# Mutating a nanobody against a putative SirA-like protein

The starting design is a nanobody (VHH) of 113 residues, and the modelling cannot place it on its target with any confidence. That target is a putative SirA-like domain-containing protein from Alphaproteobacteria, possibly just one domain of it.

Target sequence: MSDDAFLDITADHCPMTFVKVKLKLESLPPGSVLQVRLSDGEPLHNVPRSLLEQGFELVSPPAEDGTGAYLLSARRA

Starting nanobody: QVQLQESGGGLVQPGGSLRLSCAASGTIDELDLMGWYRQAPGKERELVASIFLDYMTNYAESVEGRFTISRDNVKNTLYLQMNSLKPEDTAMYYCRDPVYKSWGQGTQVTVSS

All structures and changes in binding described here are computed predictions, not measurements. Residues are numbered sequentially along each chain, without an antibody numbering scheme. Each variant is made from, and compared with, the best design so far, called the template.

## Variant 1: F52L

What happens when Phe52, in the binder's CDR2 loop, becomes leucine?

Result: Predicted binding is about the same, and the starting design remains the template. Leucine keeps the position hydrophobic while removing the aromatic ring. Neither design settles into a reliable pose, so the comparison says little about what this position needs.

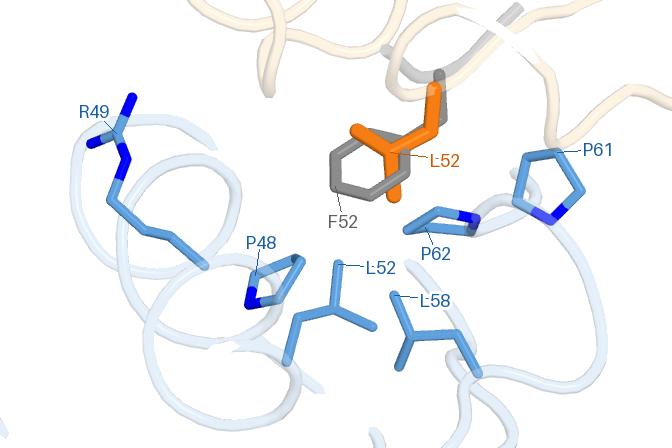
F52L near target Pro48, Leu58, Pro61 and Pro62, with the old side chain in gray, the new one in orange and target residues in blue. Dashes in these pictures mark polar contacts in a single prediction; the text goes by what most predictions agree on, which may be fewer bonds.

## Variant 2: N58I and K101R

How does the binder fare with isoleucine for Asn58 in CDR2 and arginine for Lys101 in CDR3?

Result: The modelled interface improves, and this variant becomes the template. A defined pose now appears. The binder's Ile58 rests against target Pro61 and Ala63, a nonpolar patch that suits a hydrocarbon side chain. Arg101 lies against target Asp40, forming a salt bridge with its side chain and a hydrogen bond to its backbone. Both mutations make chemical sense, but their contributions cannot be separated.

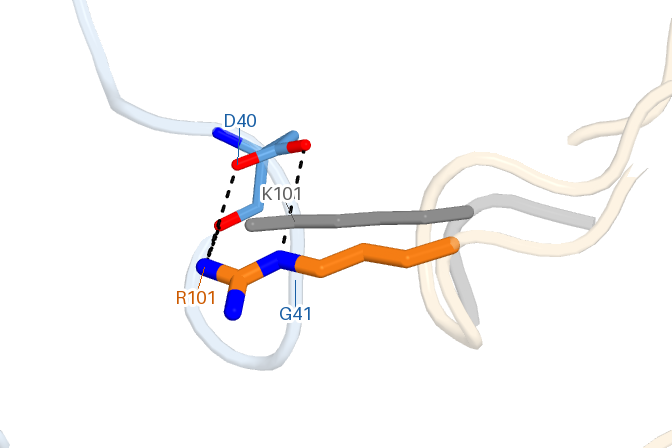
K101R beside target Asp40 and Gly41.

## Variant 3: P98R

What does arginine do in place of Pro98 in CDR3?

Result: The variant is a far poorer predicted binder and is dropped. In the template, Pro98 nestles against target Leu44 and Tyr70, and its backbone hydrogen-bonds to that of target Gly41. With arginine, no dependable pose remains. A long, charged side chain probably fits this snug site badly, and the loop may also miss proline's rigidity.

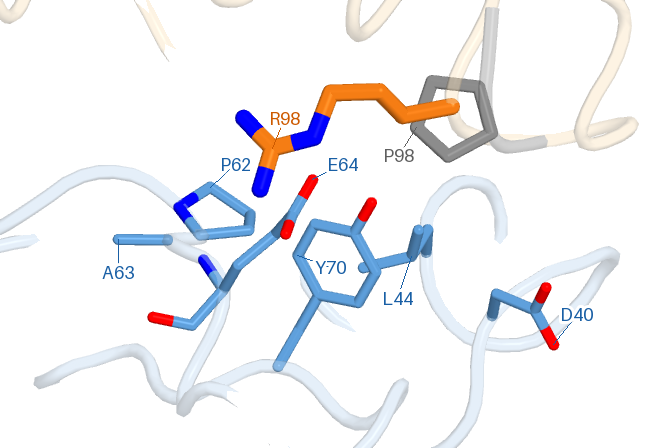
P98R overlaid on the template's pose, near target Asp40, Leu44 and Tyr70.

## Variant 4: D32N

What follows from replacing Asp32 in CDR1 with its neutral counterpart, asparagine?

Result: This is a better predicted binder, so D32N is carried forward. Asp32 makes a hydrogen bond to target His45 and a salt bridge with target Arg49, whereas Asn32 only grazes His45.

The loop's other contacts shift as well. The binder's Asp29 now lies against His45 and hydrogen-bonds to it, and Leu31 also meets that histidine, while Glu30 leaves it. Binder Leu33 loses target Leu44, and binder Ile58 loses target Ala63. The new arrangement of CDR1 seems to be worth more than the lost salt bridge.

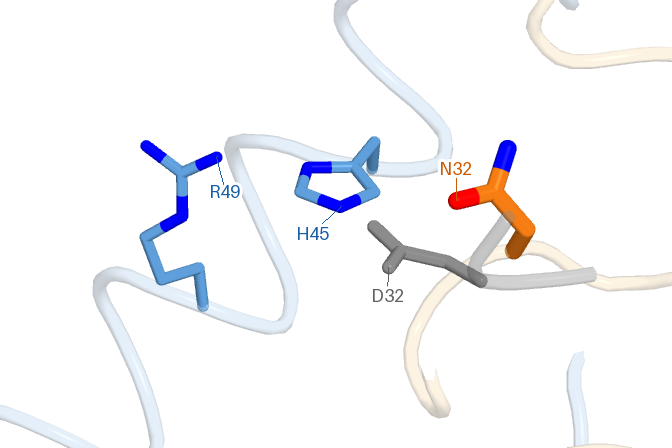
D32N beside target His45 and Arg49.

## Variant 5: R96D and V99I

How does CDR3 respond when Arg96 becomes aspartate and Val99 becomes isoleucine?

Result: The modelled interface deteriorates sharply, and the template is unchanged. Arg96 normally forms a salt bridge with target Glu64 and a hydrogen bond to target Tyr70, while Val99 sits against target Leu44 and His45. The variant cannot be placed reliably. Putting a negative charge near Glu64 is the likelier cause, although the extra bulk of isoleucine could also contribute.

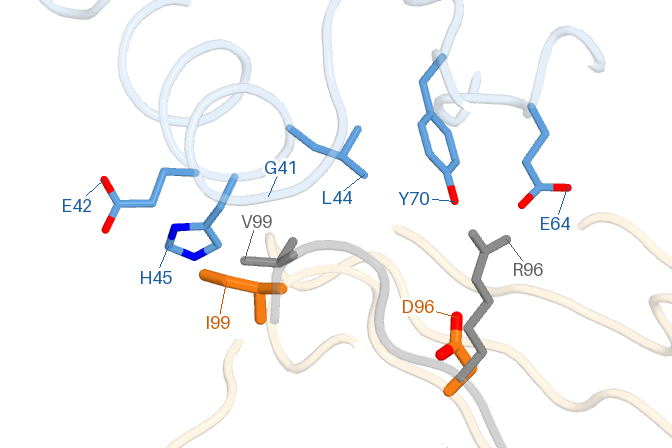
R96D and V99I among target Leu44, His45, Glu64 and Tyr70.

## Variant 6: L31F and D54N

What comes of phenylalanine for Leu31 in CDR1, together with asparagine for Asp54 in CDR2?

Result: Predicted binding improves, and both mutations enter the template. Leu31 lies along the target's helix at His45, Pro48 and Arg49. The larger Phe31 keeps His45 and Arg49 and reaches target Leu52 instead of Pro48. The binder's Leu53 also gains contact with that leucine.

Position 54 makes no lasting contact in either form. Broader hydrophobic cover of the helix might help, but so might removing a negative charge from a binder that faces several acidic residues.

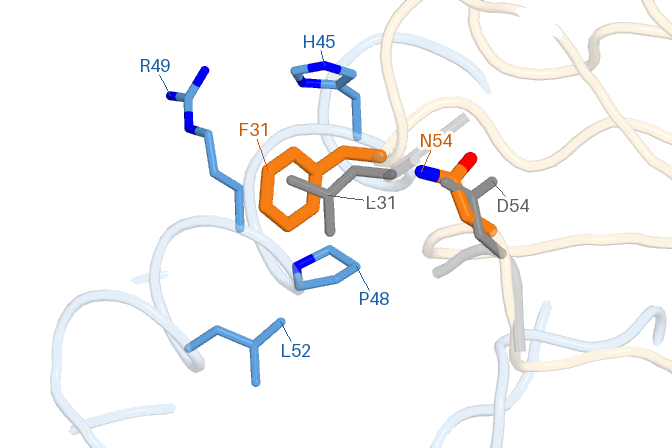
L31F and D54N, with target His45, Pro48, Arg49 and Leu52.

## Variant 7: F31A

What happens if the binder's Phe31 is trimmed to alanine?

Result: Predicted binding holds roughly steady, and the template keeps Phe31. The ring's packing against target His45, Arg49 and Leu52 gives way to faint contact with Leu44, His45 and Arg49. Those ring contacts therefore appear dispensable, which is a reason not to credit the previous gain to phenylalanine alone.

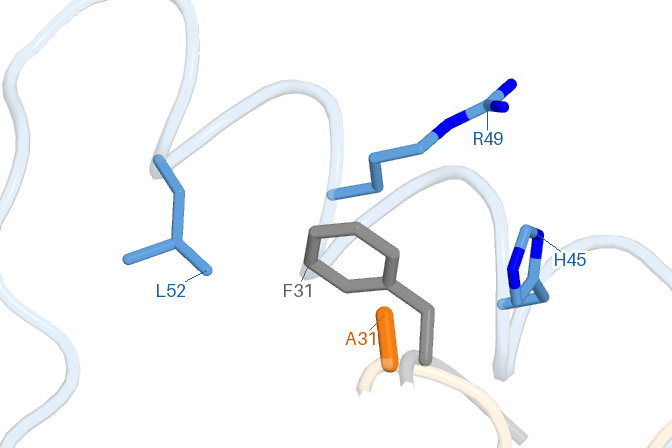
F31A facing target His45, Arg49 and Leu52.

## Variant 8: D29G and M56V

What is the effect of glycine for Asp29 in CDR1 and valine for Met56 in CDR2?

Result: The pair gives a much poorer predicted binder and is set aside. In the template, Asp29 touches and hydrogen-bonds to target His45, and Met56 lies over target Ser60 and Pro61. Glycine has no side chain to make that bond, and valine has less reach than methionine. The pose becomes uncertain, and either mutation could be responsible.

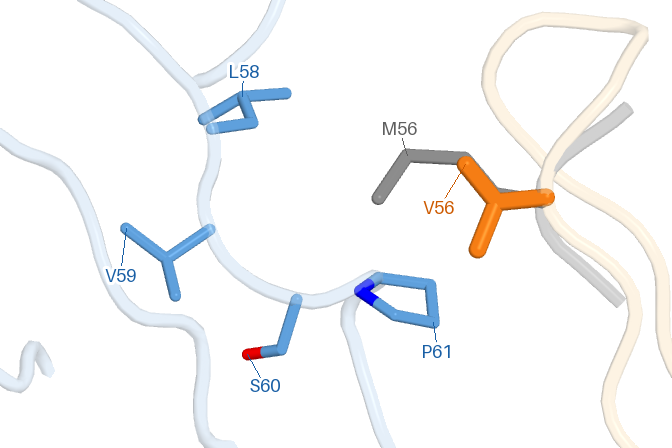
M56V overlaid on the template's pose, beside target Leu58, Val59, Ser60 and Pro61.

## Variant 9: N32D and I58L

How does the binder do with aspartate restored at position 32 and leucine in place of its Ile58?

Result: The modelled interface deteriorates, so neither mutation is kept. Asp32 sits more closely against target His45 than asparagine does, but without its earlier salt bridge. Leucine touches target Pro61 just as isoleucine does. Meanwhile, binder Val99 slips from target Leu44 and His45 toward Gly41. The decline agrees with the earlier preference for Asn32, though leucine's different shape may play a part.

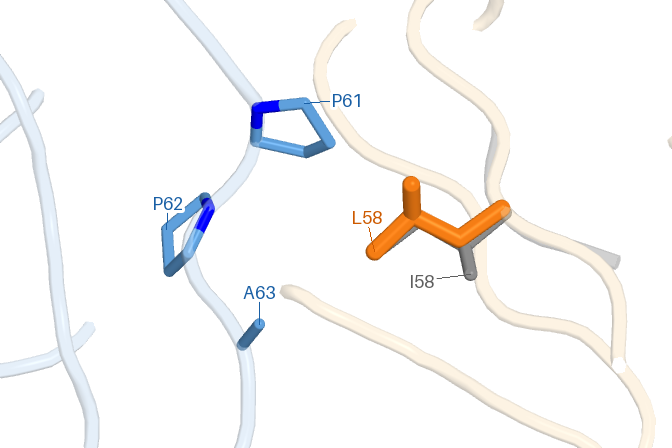
I58L beside target Pro61, Pro62 and Ala63.

## Variant 10: D29Y and M56I

What do tyrosine at binder position 29 and isoleucine at position 56 bring?

Result: Predicted binding falls steeply, and the template stands. Tyr29 merely brushes target His45, losing the hydrogen bond that aspartate makes. Ile56 keeps target Pro61 but not Ser60. Both variants that change these positions remove the aspartate and replace flexible methionine with a side chain branched near the backbone. At least one of the original residues seems important, but neither is tested alone.

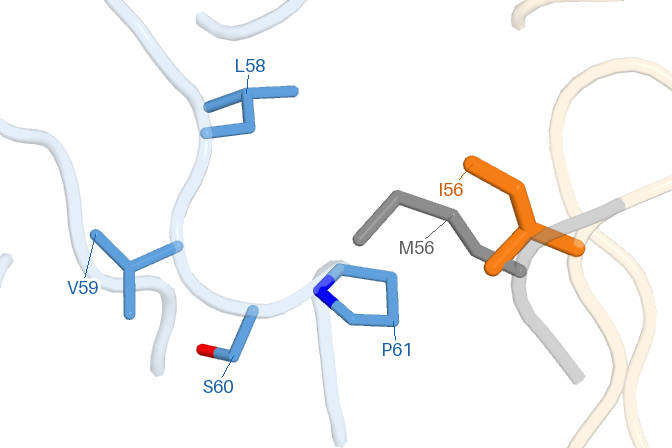
M56I beside target Leu58, Val59, Ser60 and Pro61.

## Variant 11: F52L

What does leucine for the binder's Phe52 do in the current template?

Result: This time the modelled interface deteriorates severely, and phenylalanine stays. Its ring fits among target Pro48, Leu58, Pro61 and Pro62, bridging the helix and a loop. Leucine makes only glancing contact with Pro48, Leu58 and Pro62, and misses Pro61. Aromatic rings pack well against prolines, and leucine is probably too small to substitute. The same mutation likely looks neutral in the starting design because there is no settled interface to disturb.

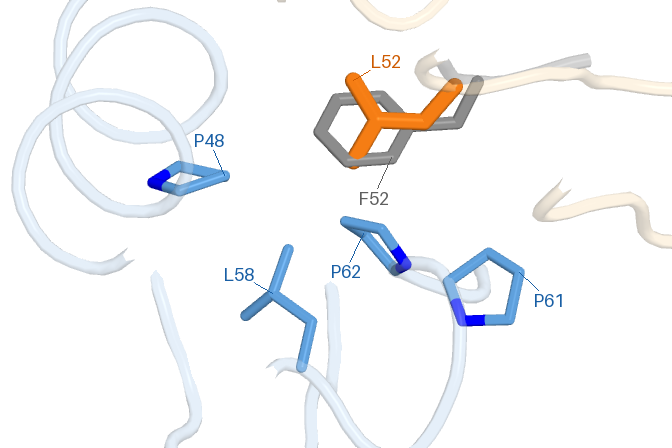
F52L among target Pro48, Leu58, Pro61 and Pro62.

## Variant 12: L33P and T57Y

What happens with proline for Leu33 in CDR1 and tyrosine for Thr57 in CDR2?

Result: The variant is a better predicted binder and takes over as the template. Leu33 contacts target Pro62 and Tyr70, while Pro33 keeps Pro62 and trades Tyr70 for Leu44. Thr57 has no persistent partner, and Tyr57 only skims target Pro61. Elsewhere, binder Phe31 gains target Pro48 and binder Ile58 regains target Ala63. Proline may steady CDR1 while keeping a nonpolar contact, but the gain belongs to the pair.

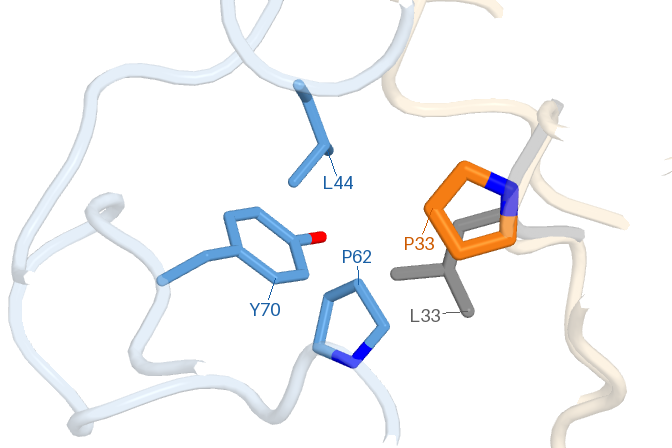
L33P beside target Leu44, Pro62 and Tyr70.

## Variant 13: F52I

How does isoleucine behave at the binder's position 52?

Result: It makes a far poorer predicted binder and is not retained. Phenylalanine's contacts with target Pro48, Leu58, Pro61 and Pro62 give way to an unresolved pose. Together with leucine, this suggests that being hydrophobic is not enough here, and that the ring's size and flat shape matter.

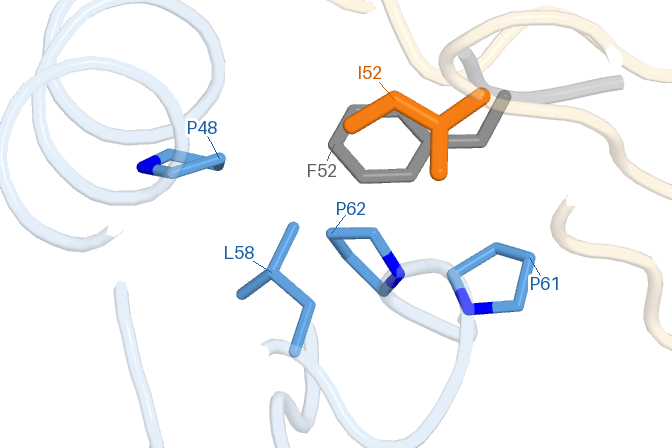
F52I with target Pro48, Leu58, Pro61 and Pro62.

## Variant 14: N32E and R101T

What is the effect of glutamate for Asn32 in CDR1 and threonine for Arg101 in CDR3?

Result: The modelled interface deteriorates, leaving the template as it is. Glu32, like asparagine, hardly meets target His45. Short, neutral Thr101 loses arginine's salt bridge and backbone hydrogen bond with target Asp40. Binder Arg96 picks up a salt bridge to Asp40, and binder Phe31 loses target Pro48. The loss of Arg101 is a plausible cause, but so is the return of an acidic residue at position 32.

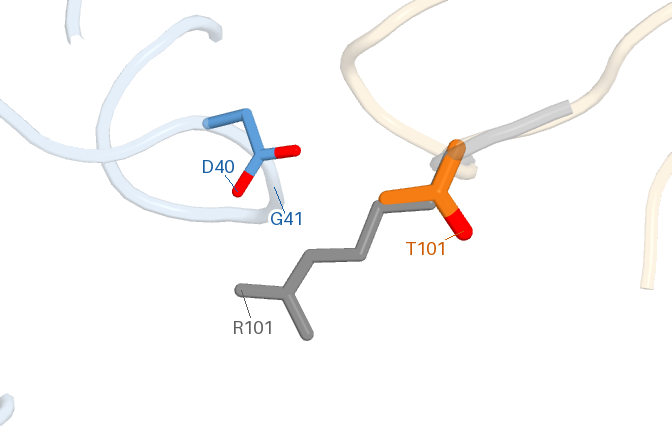
R101T beside target Asp40 and Gly41.

## Variant 15: P98D

What does aspartate do in place of the binder's Pro98?

Result: Predicted binding drops heavily, so proline is kept. Asp98 touches target Tyr70 and gains a hydrogen bond to it, but gives up the packing on Leu44 and the backbone bond to Gly41. Binder Val99 gains contact with Gly41. Farther away, the binder's framework residue Tyr37 loses its packing and hydrogen bond with target Glu64, and binder Ile58 leaves target Ala63. Since both charges fare badly at position 98, the site probably depends on proline's compact, nonpolar ring or the backbone shape it imposes.

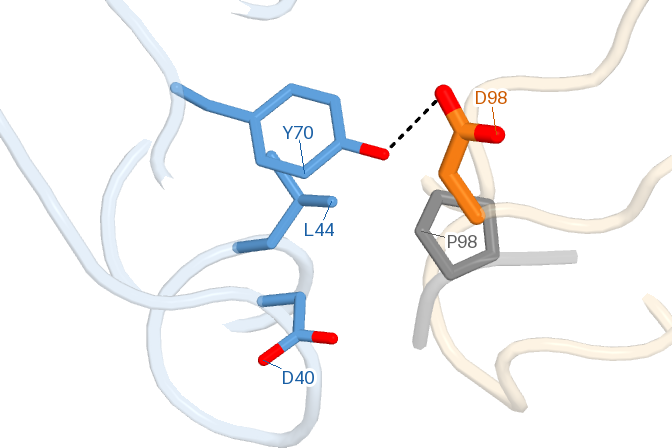
P98D near target Asp40, Leu44 and Tyr70.

## Variant 16: Y100S

What happens when Tyr100 in CDR3 shrinks to serine?

Result: The modelled interface improves, and the mutation is adopted. Neither side chain holds any consistent contact with the target. Nearby, binder Arg96 leaves target Glu64 and Tyr70 for a salt bridge with Asp40, and binder Val99 loses target Leu44. The effect may act through the shape of CDR3, but the contacts do not explain the gain.

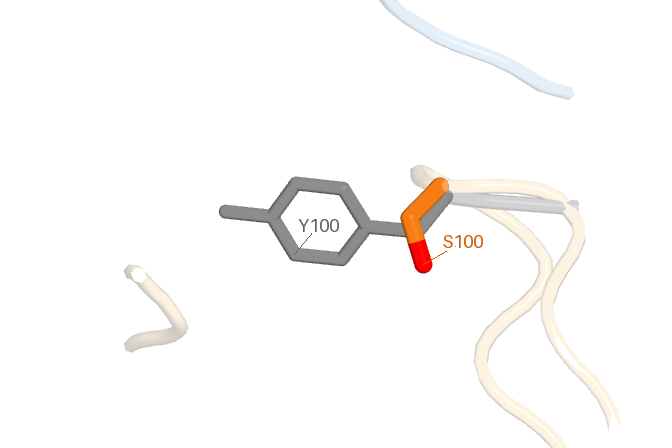
Y100S, with no target residue close enough to be drawn.

## The final design

The best design is variant 16, which carries L31F, D32N, L33P, D54N, T57Y, N58I, Y100S and K101R. It is a far better predicted binder than the starting design, and its interface is modelled with confidence.

Final nanobody: QVQLQESGGGLVQPGGSLRLSCAASGTIDEFNPMGWYRQAPGKERELVASIFLNYMYIYAESVEGRFTISRDNVKNTLYLQMNSLKPEDTAMYYCRDPVSRSWGQGTQVTVSS

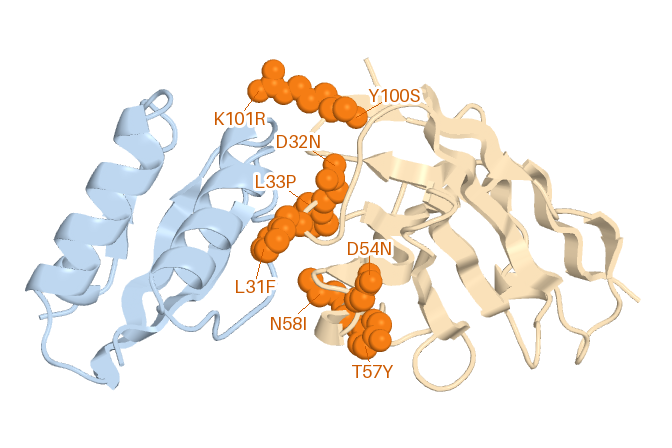
The whole final complex, with the target in pale blue, the binder in pale orange and side chains that differ from the start as orange spheres.

## What this target wants from a binder

The predictions most clearly favor two binder residues. Phe52 supplies an aromatic ring between target Pro48, Leu58, Pro61 and Pro62. Pro98 fits against target Leu44 and Tyr70 and makes a backbone hydrogen bond with Gly41. Avoid smaller aliphatic side chains at position 52 and charged ones at position 98.

Around this core, the modelled interface favors nonpolar packing. Binder Met56 and Ile58 cover the target's loop around Pro61, Pro33 meets target Leu44 and Pro62, and Val99 and Leu53 touch the helix. Phe31 also lies on the helix, although alanine does about as well.

The polar contacts pair binder Arg96 and Arg101 with target Asp40, binder Tyr37 with target Glu64, and binder Asp29 with target His45. The predictions support keeping both arginines, Asp29 and Met56, though these are only ever replaced in paired mutations. They also favor neutral asparagine over an acid at position 32, and serine over tyrosine at position 100, even though neither position makes much contact with the target.